Q: The target is a DUF4440 domain-containing protein from an unclassified Rhizobacter.

Target sequence: MTPDAWNFPSADERQRIDAVLETYTSSVSAGDSQRFESQLLDLKIPFSGVWSELPASANLVTIQDYAGFRKSIFESGKQFKQRFSNIRIEQVGSVAQVSLDYETALKDAAFDGKGWKVLHLLKVDGRWKIASEFFTRYPR

Starting minibinder: GLTEQQKKDVKAMIEILEVALRLIRSGKEEHDEEARFLLTEAEMIVNMNAGYLEKSDSPDVKKLKRLKKQAEKEFEELMKKRAQ

Backbone model:
């Protein structure tokens, strides 16, 4: 079914955006920060979220920038695996919003952490780039 | 200085590590998996907040750093004892 609304991608644009998402998870899983970062508009994009349902009185911790994600995912010496599901895409011209469910775990473990991400994308020089990320994570 | 949200986040990270330490210090093998889980999550969260944590000299951030090193060391020692 092809969406008729003005804010949905064509089949071709959907495939281009899907490629960004596949690079996201494949580069996380490969520990390839260079490939991951090629999909970002800039290393200082807004990149924030919350870690939820923790054994703390506040029941959450906020996350504030990509540099922290890079340190945790690509520079910790740990290897991860990640997958996305329930991907929803809206697009008008050179702007897109993507929402999705995700799971991330250490490579040798079962998937036990999950969450939800929203990505804002901009098309610059014919390529889709991640311009912001907002997420929540439930560690188990 | 830290924002109000950052102060809350530092206290929450301290609380997570305190729970992990209590589990480690119980000595009960049935708590090892939960302690490992909490230490792993705390490490990820601390790393994800490194930007402001590395620059801060607040007493709570100093406590957080000390507590994290302590919990990691005590867990490593516990796991070595279990392997003997």

A: All structures and changes in binding here are computed, not measured.

Q: True or false: swapping in M13Y and A50Q strengthens the binder's hold on the target.

A: False; predicted binding gets weaker. Binder Met13 only grazes target Val61, whereas Tyr13 rests against target Leu60. Gln50 meets target Lys71, as the alanine does. These contacts don't explain the loss, and the starting design remains the current lead.

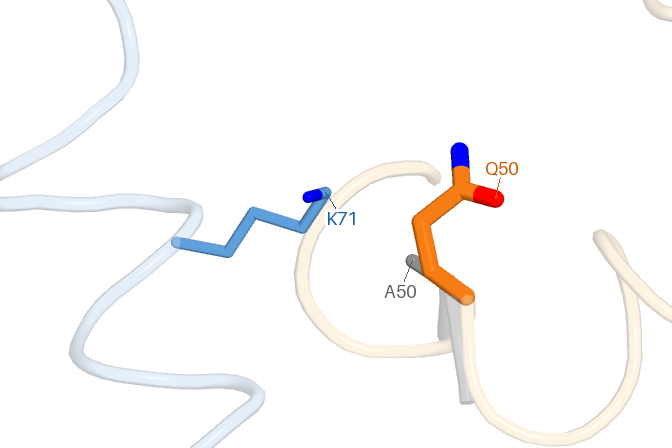
A50Q beside target Lys71, with the old side chain gray, the new one orange and the target residue blue. Each close-up shows one of several predicted models, with close polar atoms joined by dashes; the text follows the consensus of the predictions, so the two can differ.

Q: Does D9N sacrifice binding strength?

A: No, predicted strength is preserved. Binder Asp9 hydrogen-bonds to the side chain and backbone of target Thr62. Neutral Asn9 bonds to the target's Val61 backbone instead and touches Leu60, suggesting that the charge is dispensable. Without a gain, the swap is dropped.

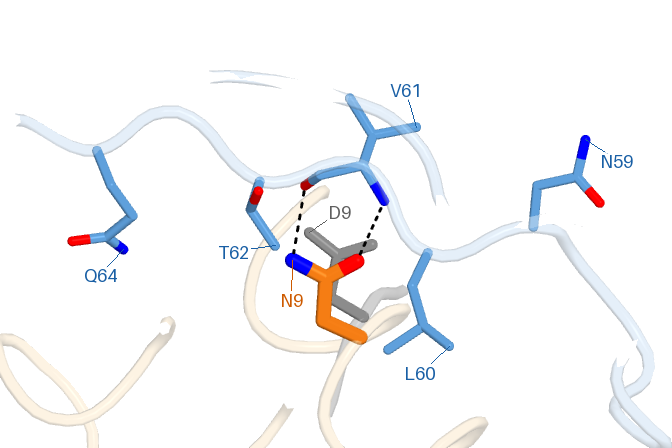
D9N near target Leu60, Val61 and Thr62.

Q: Does N47A favour binding or disfavour it?

A: Neither, the prediction suggests. Binder Ala47 lies against target Lys71 and Ser72 just as Asn47 does, so the amide appears to add little. The current lead stands.

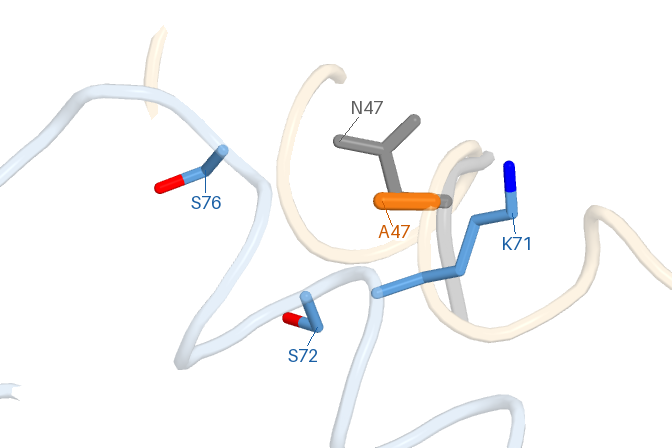
N47A with target Lys71, Ser72 and Ser76.

Q: What is the expected binding outcome of E15R with E41S?

A: Probably greatly diminished binding. In the current lead, Glu15 hydrogen-bonds to target Ser57 and Glu41 to target Trp51. The mutant cannot be placed reliably on the target, so its contacts are unknown. Reversing one charge or removing the other could be responsible, and neither swap is kept.

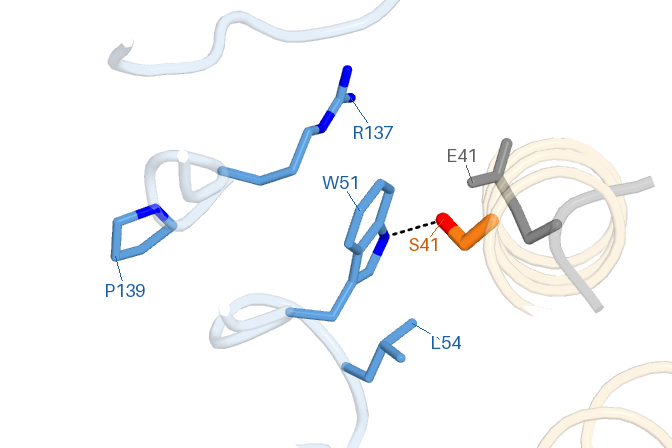
E41S with target Trp51, Leu54, Arg137 and Pro139.

Q: True or false: F37Y with M44I strengthens binding.

A: True, predicted binding improves, and this mutant becomes the current lead. Binder Phe37 lies against target Pro139 and Arg140, while Tyr37 meets target Asp112 and Arg140, polar neighbours that may suit its hydroxyl. Ile44 retains methionine's contacts with target Trp51 and Phe80, and its backbone gains a hydrogen bond to target Ser72. Neither swap can be credited alone.

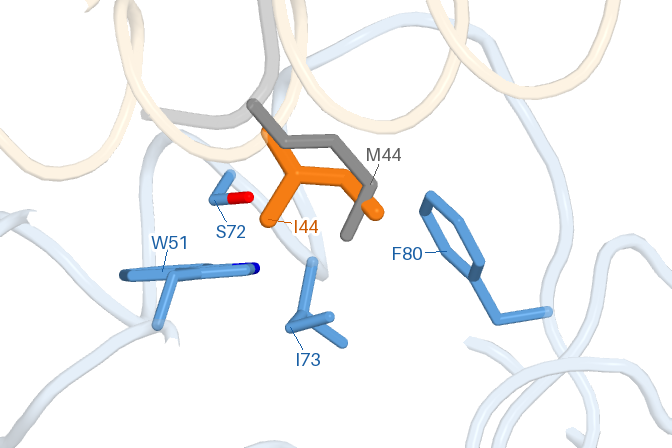
M44I among target Trp51, Ser72, Ile73 and Phe80.

Q: Does Y37Q with Y52L sacrifice binding strength?

A: Yes, predicted strength falls. Binder Gln37 hydrogen-bonds to target Asp112 but gives up the ring's contact with target Arg140. Binder position 52 only brushes target Gln64 with either side chain, so the missing ring at 37 seems the likelier cause.

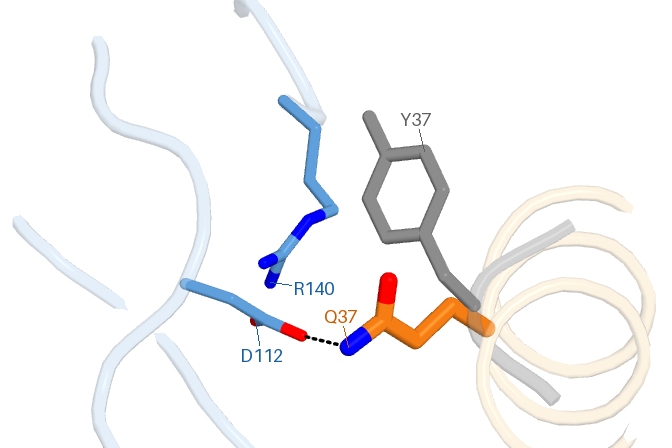
Y37Q beside target Asp112 and Arg140.

Q: Does Y37F with N47S favour binding or disfavour it?

A: Disfavours it, as modelled. Without the hydroxyl, binder residue 37 trades target Asp112 for Pro139 while staying against Arg140. Binder Ser47 keeps target Ser72 but loses Lys71. This fits a useful role for the tyrosine hydroxyl, though the serine may share the blame.

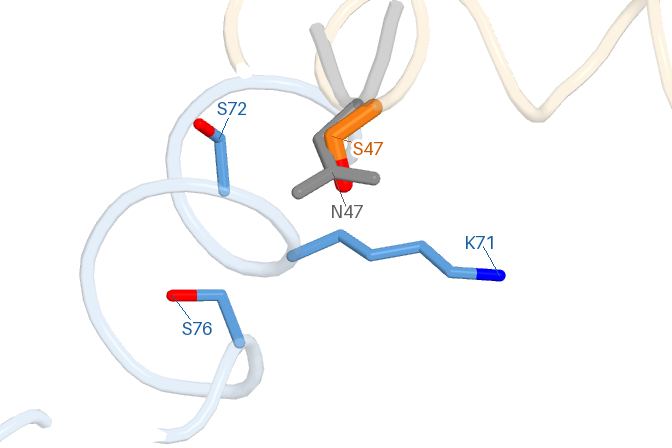
N47S with target Lys71, Ser72 and Ser76.

Q: What is the expected outcome of Y37W with I45L?

A: Probably diminished binding. The binder's bulkier Trp37 sits against target Leu54 and Pro139, leaving tyrosine's partners Asp112 and Arg140. Leu45 touches target Trp51 and Leu60, as Ile45 does. Either swap could carry the cost.

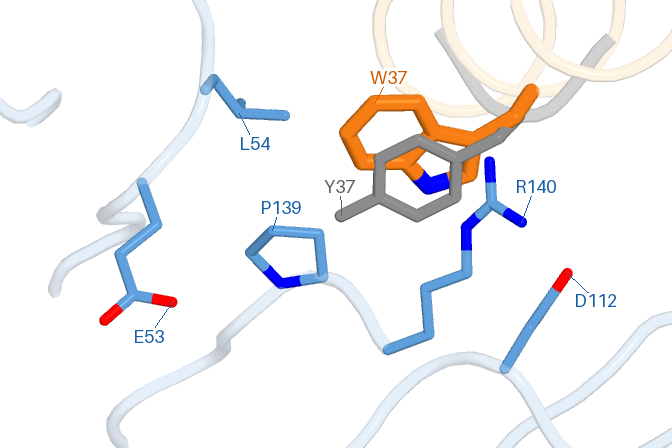
Y37W among target Leu54, Asp112, Pro139 and Arg140.

Q: True or false: I45L alone strengthens binding.

A: False; computed binding gets weaker. Leu45 still meets target Trp51 and Leu60, but binder Met48 loses touch with that tryptophan. A new salt bridge from binder Arg36 to target Asp108 apparently doesn't compensate. Isoleucine branches closer to the backbone than leucine, and that shape may fit this hydrophobic patch better.

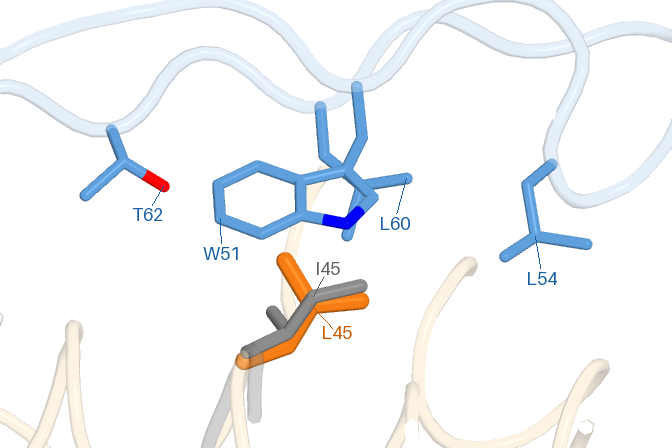
I45L near target Trp51, Leu54 and Leu60.

Q: Does D9E with E41R sacrifice binding strength?

A: Yes, the predicted loss is large. In the current lead, Glu41 hydrogen-bonds to target Trp51 and forms a salt bridge with target Arg137. Arg41 pairs with target Glu53 but brings a positive charge close to that same arginine. Glu9 loses aspartate's bond to the target's Val61 backbone, and the binder shifts position. Repulsion is a plausible cause, though both swaps may contribute.

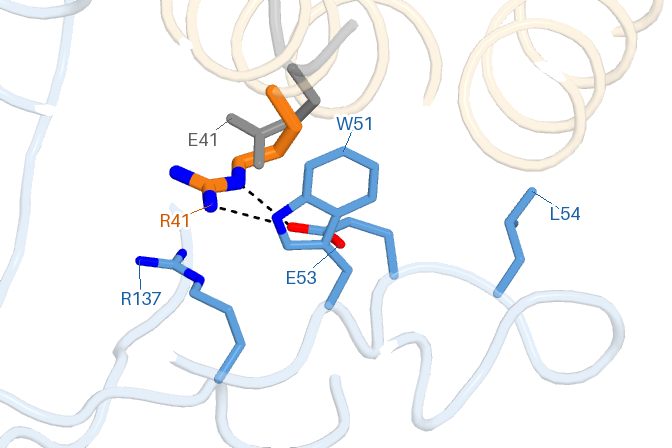
E41R with target Trp51, Glu53 and Arg137.

Q: Does D9F favour binding or disfavour it?

A: It is predicted to disfavour it strongly. Binder Asp9 nestles against target Leu60 and Val61, bonding to the latter's backbone. With Phe9, no trustworthy bound arrangement emerges. A large ring that cannot make that hydrogen bond probably suits this site poorly, whereas the small, polar asparagine is tolerated.

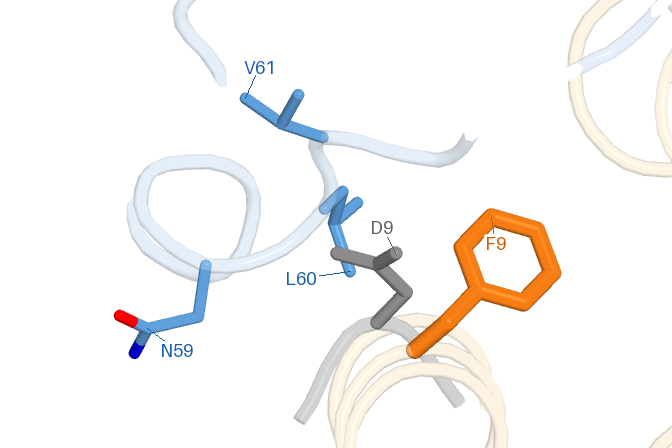
D9F beside target Asn59, Leu60 and Val61.

Q: What is the expected outcome of E41Q?

A: Probably diminished binding. Binder Gln41 only skims target Trp51 and Arg137, losing glutamate's hydrogen bond and salt bridge. Because the two side chains are nearly the same size, this single swap suggests that the negative charge matters.

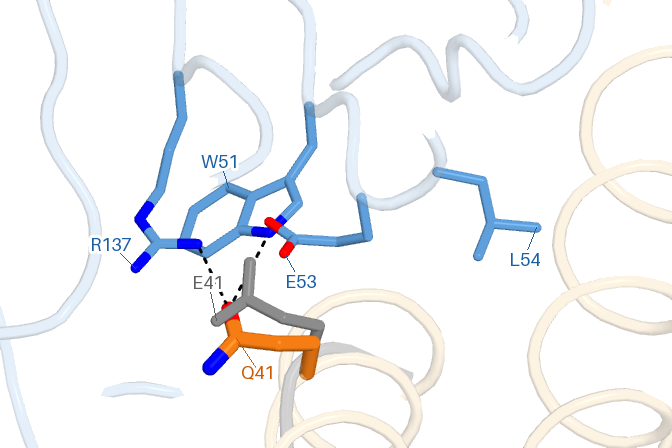
E41Q near target Trp51 and Arg137.

Q: True or false: A12N with E43V strengthens binding.

A: False; predicted binding is essentially unchanged. Binder Ala12 touches target Pro55 and Leu60, while Asn12 meets target Asn59 and bonds to the Leu60 backbone. Val43 gives up glutamate's salt bridge to target Lys78. The binder also shifts, its Asp9 bonding to target Thr62 instead of Val61. Gains and losses may cancel, and the current lead stays.

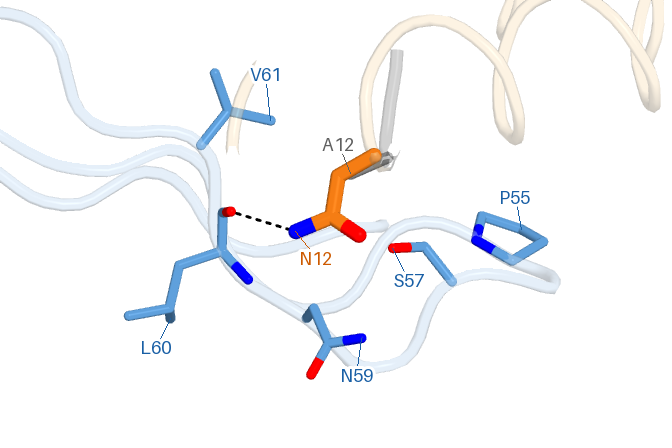
A12N with target Pro55, Asn59 and Leu60.

Q: Does E43D sacrifice binding strength?

A: No, predicted strength improves, making this the current lead. Binder Asp43 keeps the salt bridge to target Lys78 with a side chain one carbon shorter, and binder Arg36 gains one to target Asp108. The shorter acid may give up less freedom of movement on pairing, though the contacts don't establish that.

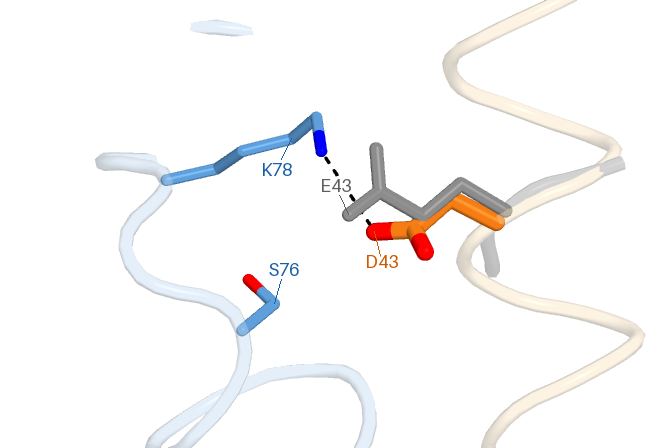
E43D beside target Ser76 and Lys78.

Q: Does A12M with I45T favour binding or disfavour it?

A: Disfavours it heavily, in the prediction. Binder Met12 leaves target Pro55 and spreads across Ala58, Asn59 and Leu60. Thr45 still touches target Trp51 and Leu60, but offers them a smaller, more polar side chain than isoleucine. That probably weakens hydrophobic packing, although the added bulk at 12 could also hurt.

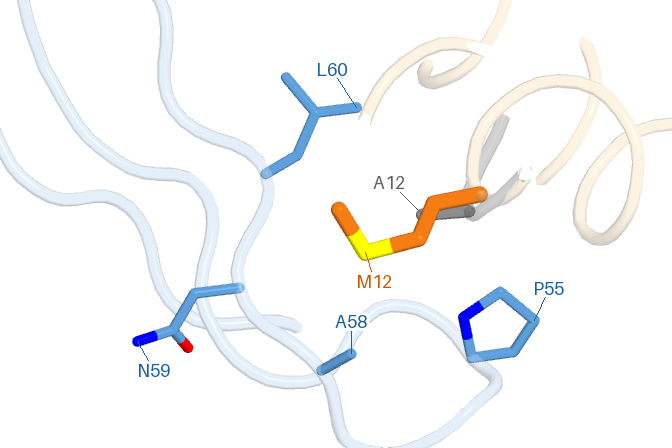
A12M among target Pro55, Ala58, Asn59 and Leu60.

Q: What is the expected outcome of I44M with G51D?

A: Probably improved binding, and both swaps join the current lead. Binder Gly51 hardly reaches target Gln64, whereas Asp51 hydrogen-bonds to it, as binder Asn49 now does too. The restored Met44 keeps its contact with target Phe80 and its backbone bond to target Ser72, but loses target Trp51. The new bonds may explain the gain, and replacing glycine may steady the helix, but neither swap is tested alone.

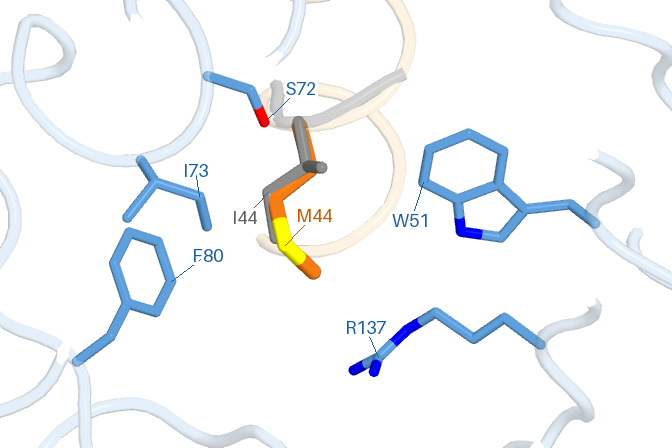
I44M among target Trp51, Ser72 and Phe80.

Q: True or false: R36K with E41I strengthens binding.

A: False; modelled binding gets weaker. Binder Lys36, shorter than arginine, loses the salt bridge to target Asp108. Ile41 rests against target Trp51 and Leu54 but can neither hydrogen-bond to the tryptophan nor pair with target Arg137. Hydrophobic contact seems a poor substitute for these charge pairs.

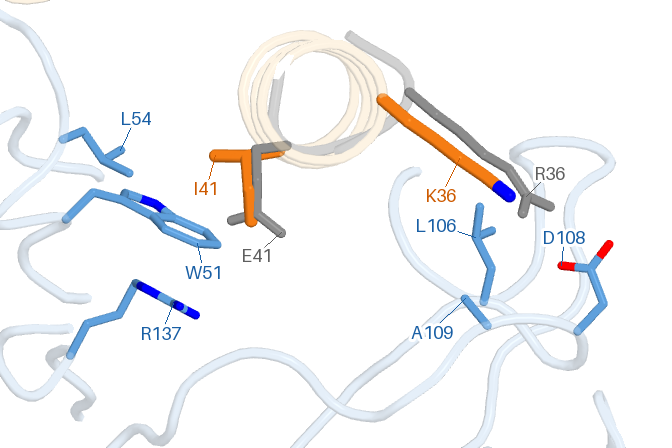
E41I and R36K with target Trp51, Leu54, Asp108 and Arg137.

Q: Does N49H sacrifice binding strength?

A: No, strength is predicted to hold. Binder Asn49 hydrogen-bonds to target Thr62 and Gln64, while His49 keeps the threonine bond and leans against that residue. Nearby, target Trp51 loses its bond to binder Glu41 but gains contact with binder Met44. The trade appears even, and the swap is not kept.

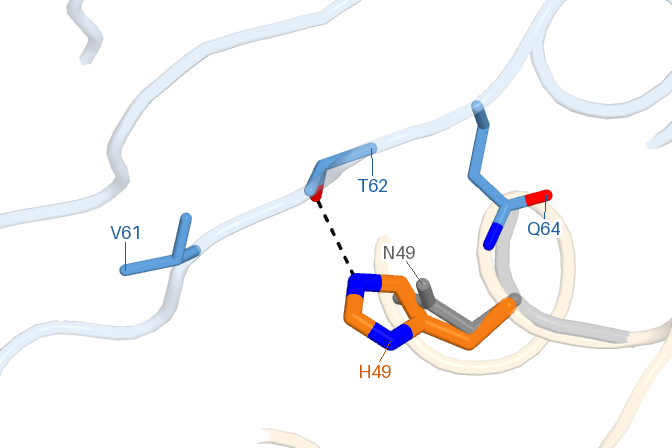
N49H near target Val61, Thr62 and Gln64.

Q: Does D9H with M44L favour binding or disfavour it?

A: Disfavours it, by prediction. Binder His9 keeps aspartate's bond to the target's Val61 backbone, and binder Leu44 keeps methionine's links to target Ser72 and Phe80, so the local contacts explain little. Further away, binder Gln5, Met13 and Arg36 part from target Val61, Leu60 and Asp108 respectively, perhaps reflecting a poorer overall fit.

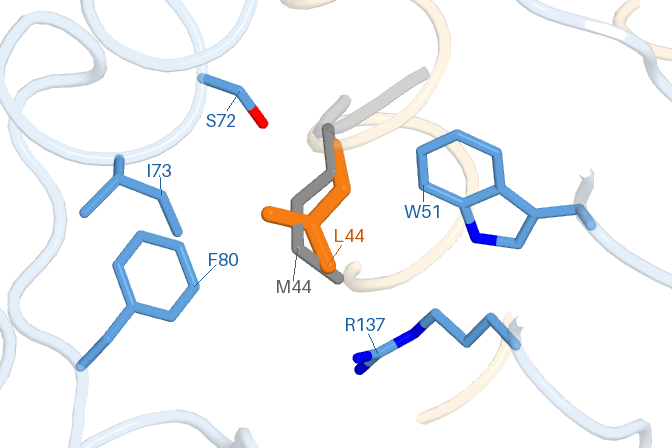
M44L among target Trp51, Ser72 and Phe80.

Q: Which design is best overall?

A: The current lead, which carries F37Y, E43D and G51D, with position 44 back to methionine. It is predicted to bind far better than the start, and its interface is modelled with confidence.

Final sequence: GLTEQQKKDVKAMIEILEVALRLIRSGKEEHDEEARYLLTEADMIVNMNADYLEKSDSPDVKKLKRLKKQAEKEFEELMKKRAQ

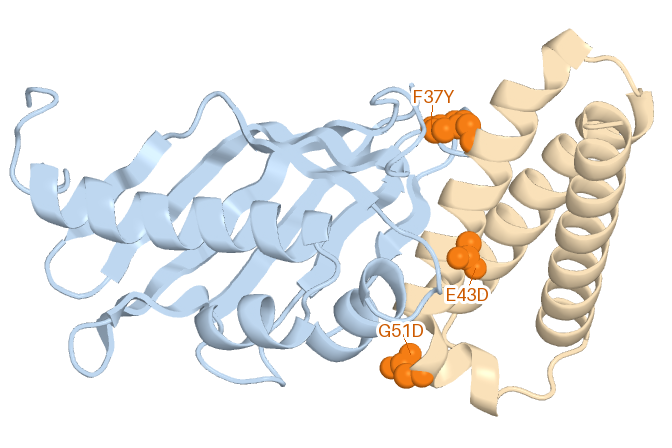
The final complex, with the target pale blue, the binder pale orange and side chains that differ from the start as orange spheres.

Q: What does this target want from a binder?

A: The predictions favour a hydrophobic centre on the binder's second helix. Met44 covers target Phe80, Ile45 fits against target Trp51 and Leu60, and Met48 reaches target Trp51, Phe69 and Phe135. Shape seems to count, since even leucine at 45 weakens predicted binding.

Around that centre they favour complementary charges: binder Glu41 with target Arg137, binder Asp43 with target Lys78, and binder Arg36 with target Asp108. Single swaps support glutamate over glutamine at 41 and aspartate over glutamate at 43. Binder Tyr37 beside target Asp112 and Arg140, and binder Asp51 bonding to target Gln64, also look useful, though their evidence comes from paired swaps.

On the first helix, they favour a small hydrogen-bonding residue at 9 facing the target's Val61 backbone, with binder Ala12, Met13 and Ile16 covering the target's Leu54, Pro55 and Leu60. Elsewhere, the binder tolerates alanine at 47 and histidine at 49.

The predictions argue against phenylalanine at binder position 9 and against neutralising or reversing the charge at 41. With less certainty, they also discourage replacing the tyrosine at 37, or combining a bulky residue at 12 with a polar one at 45.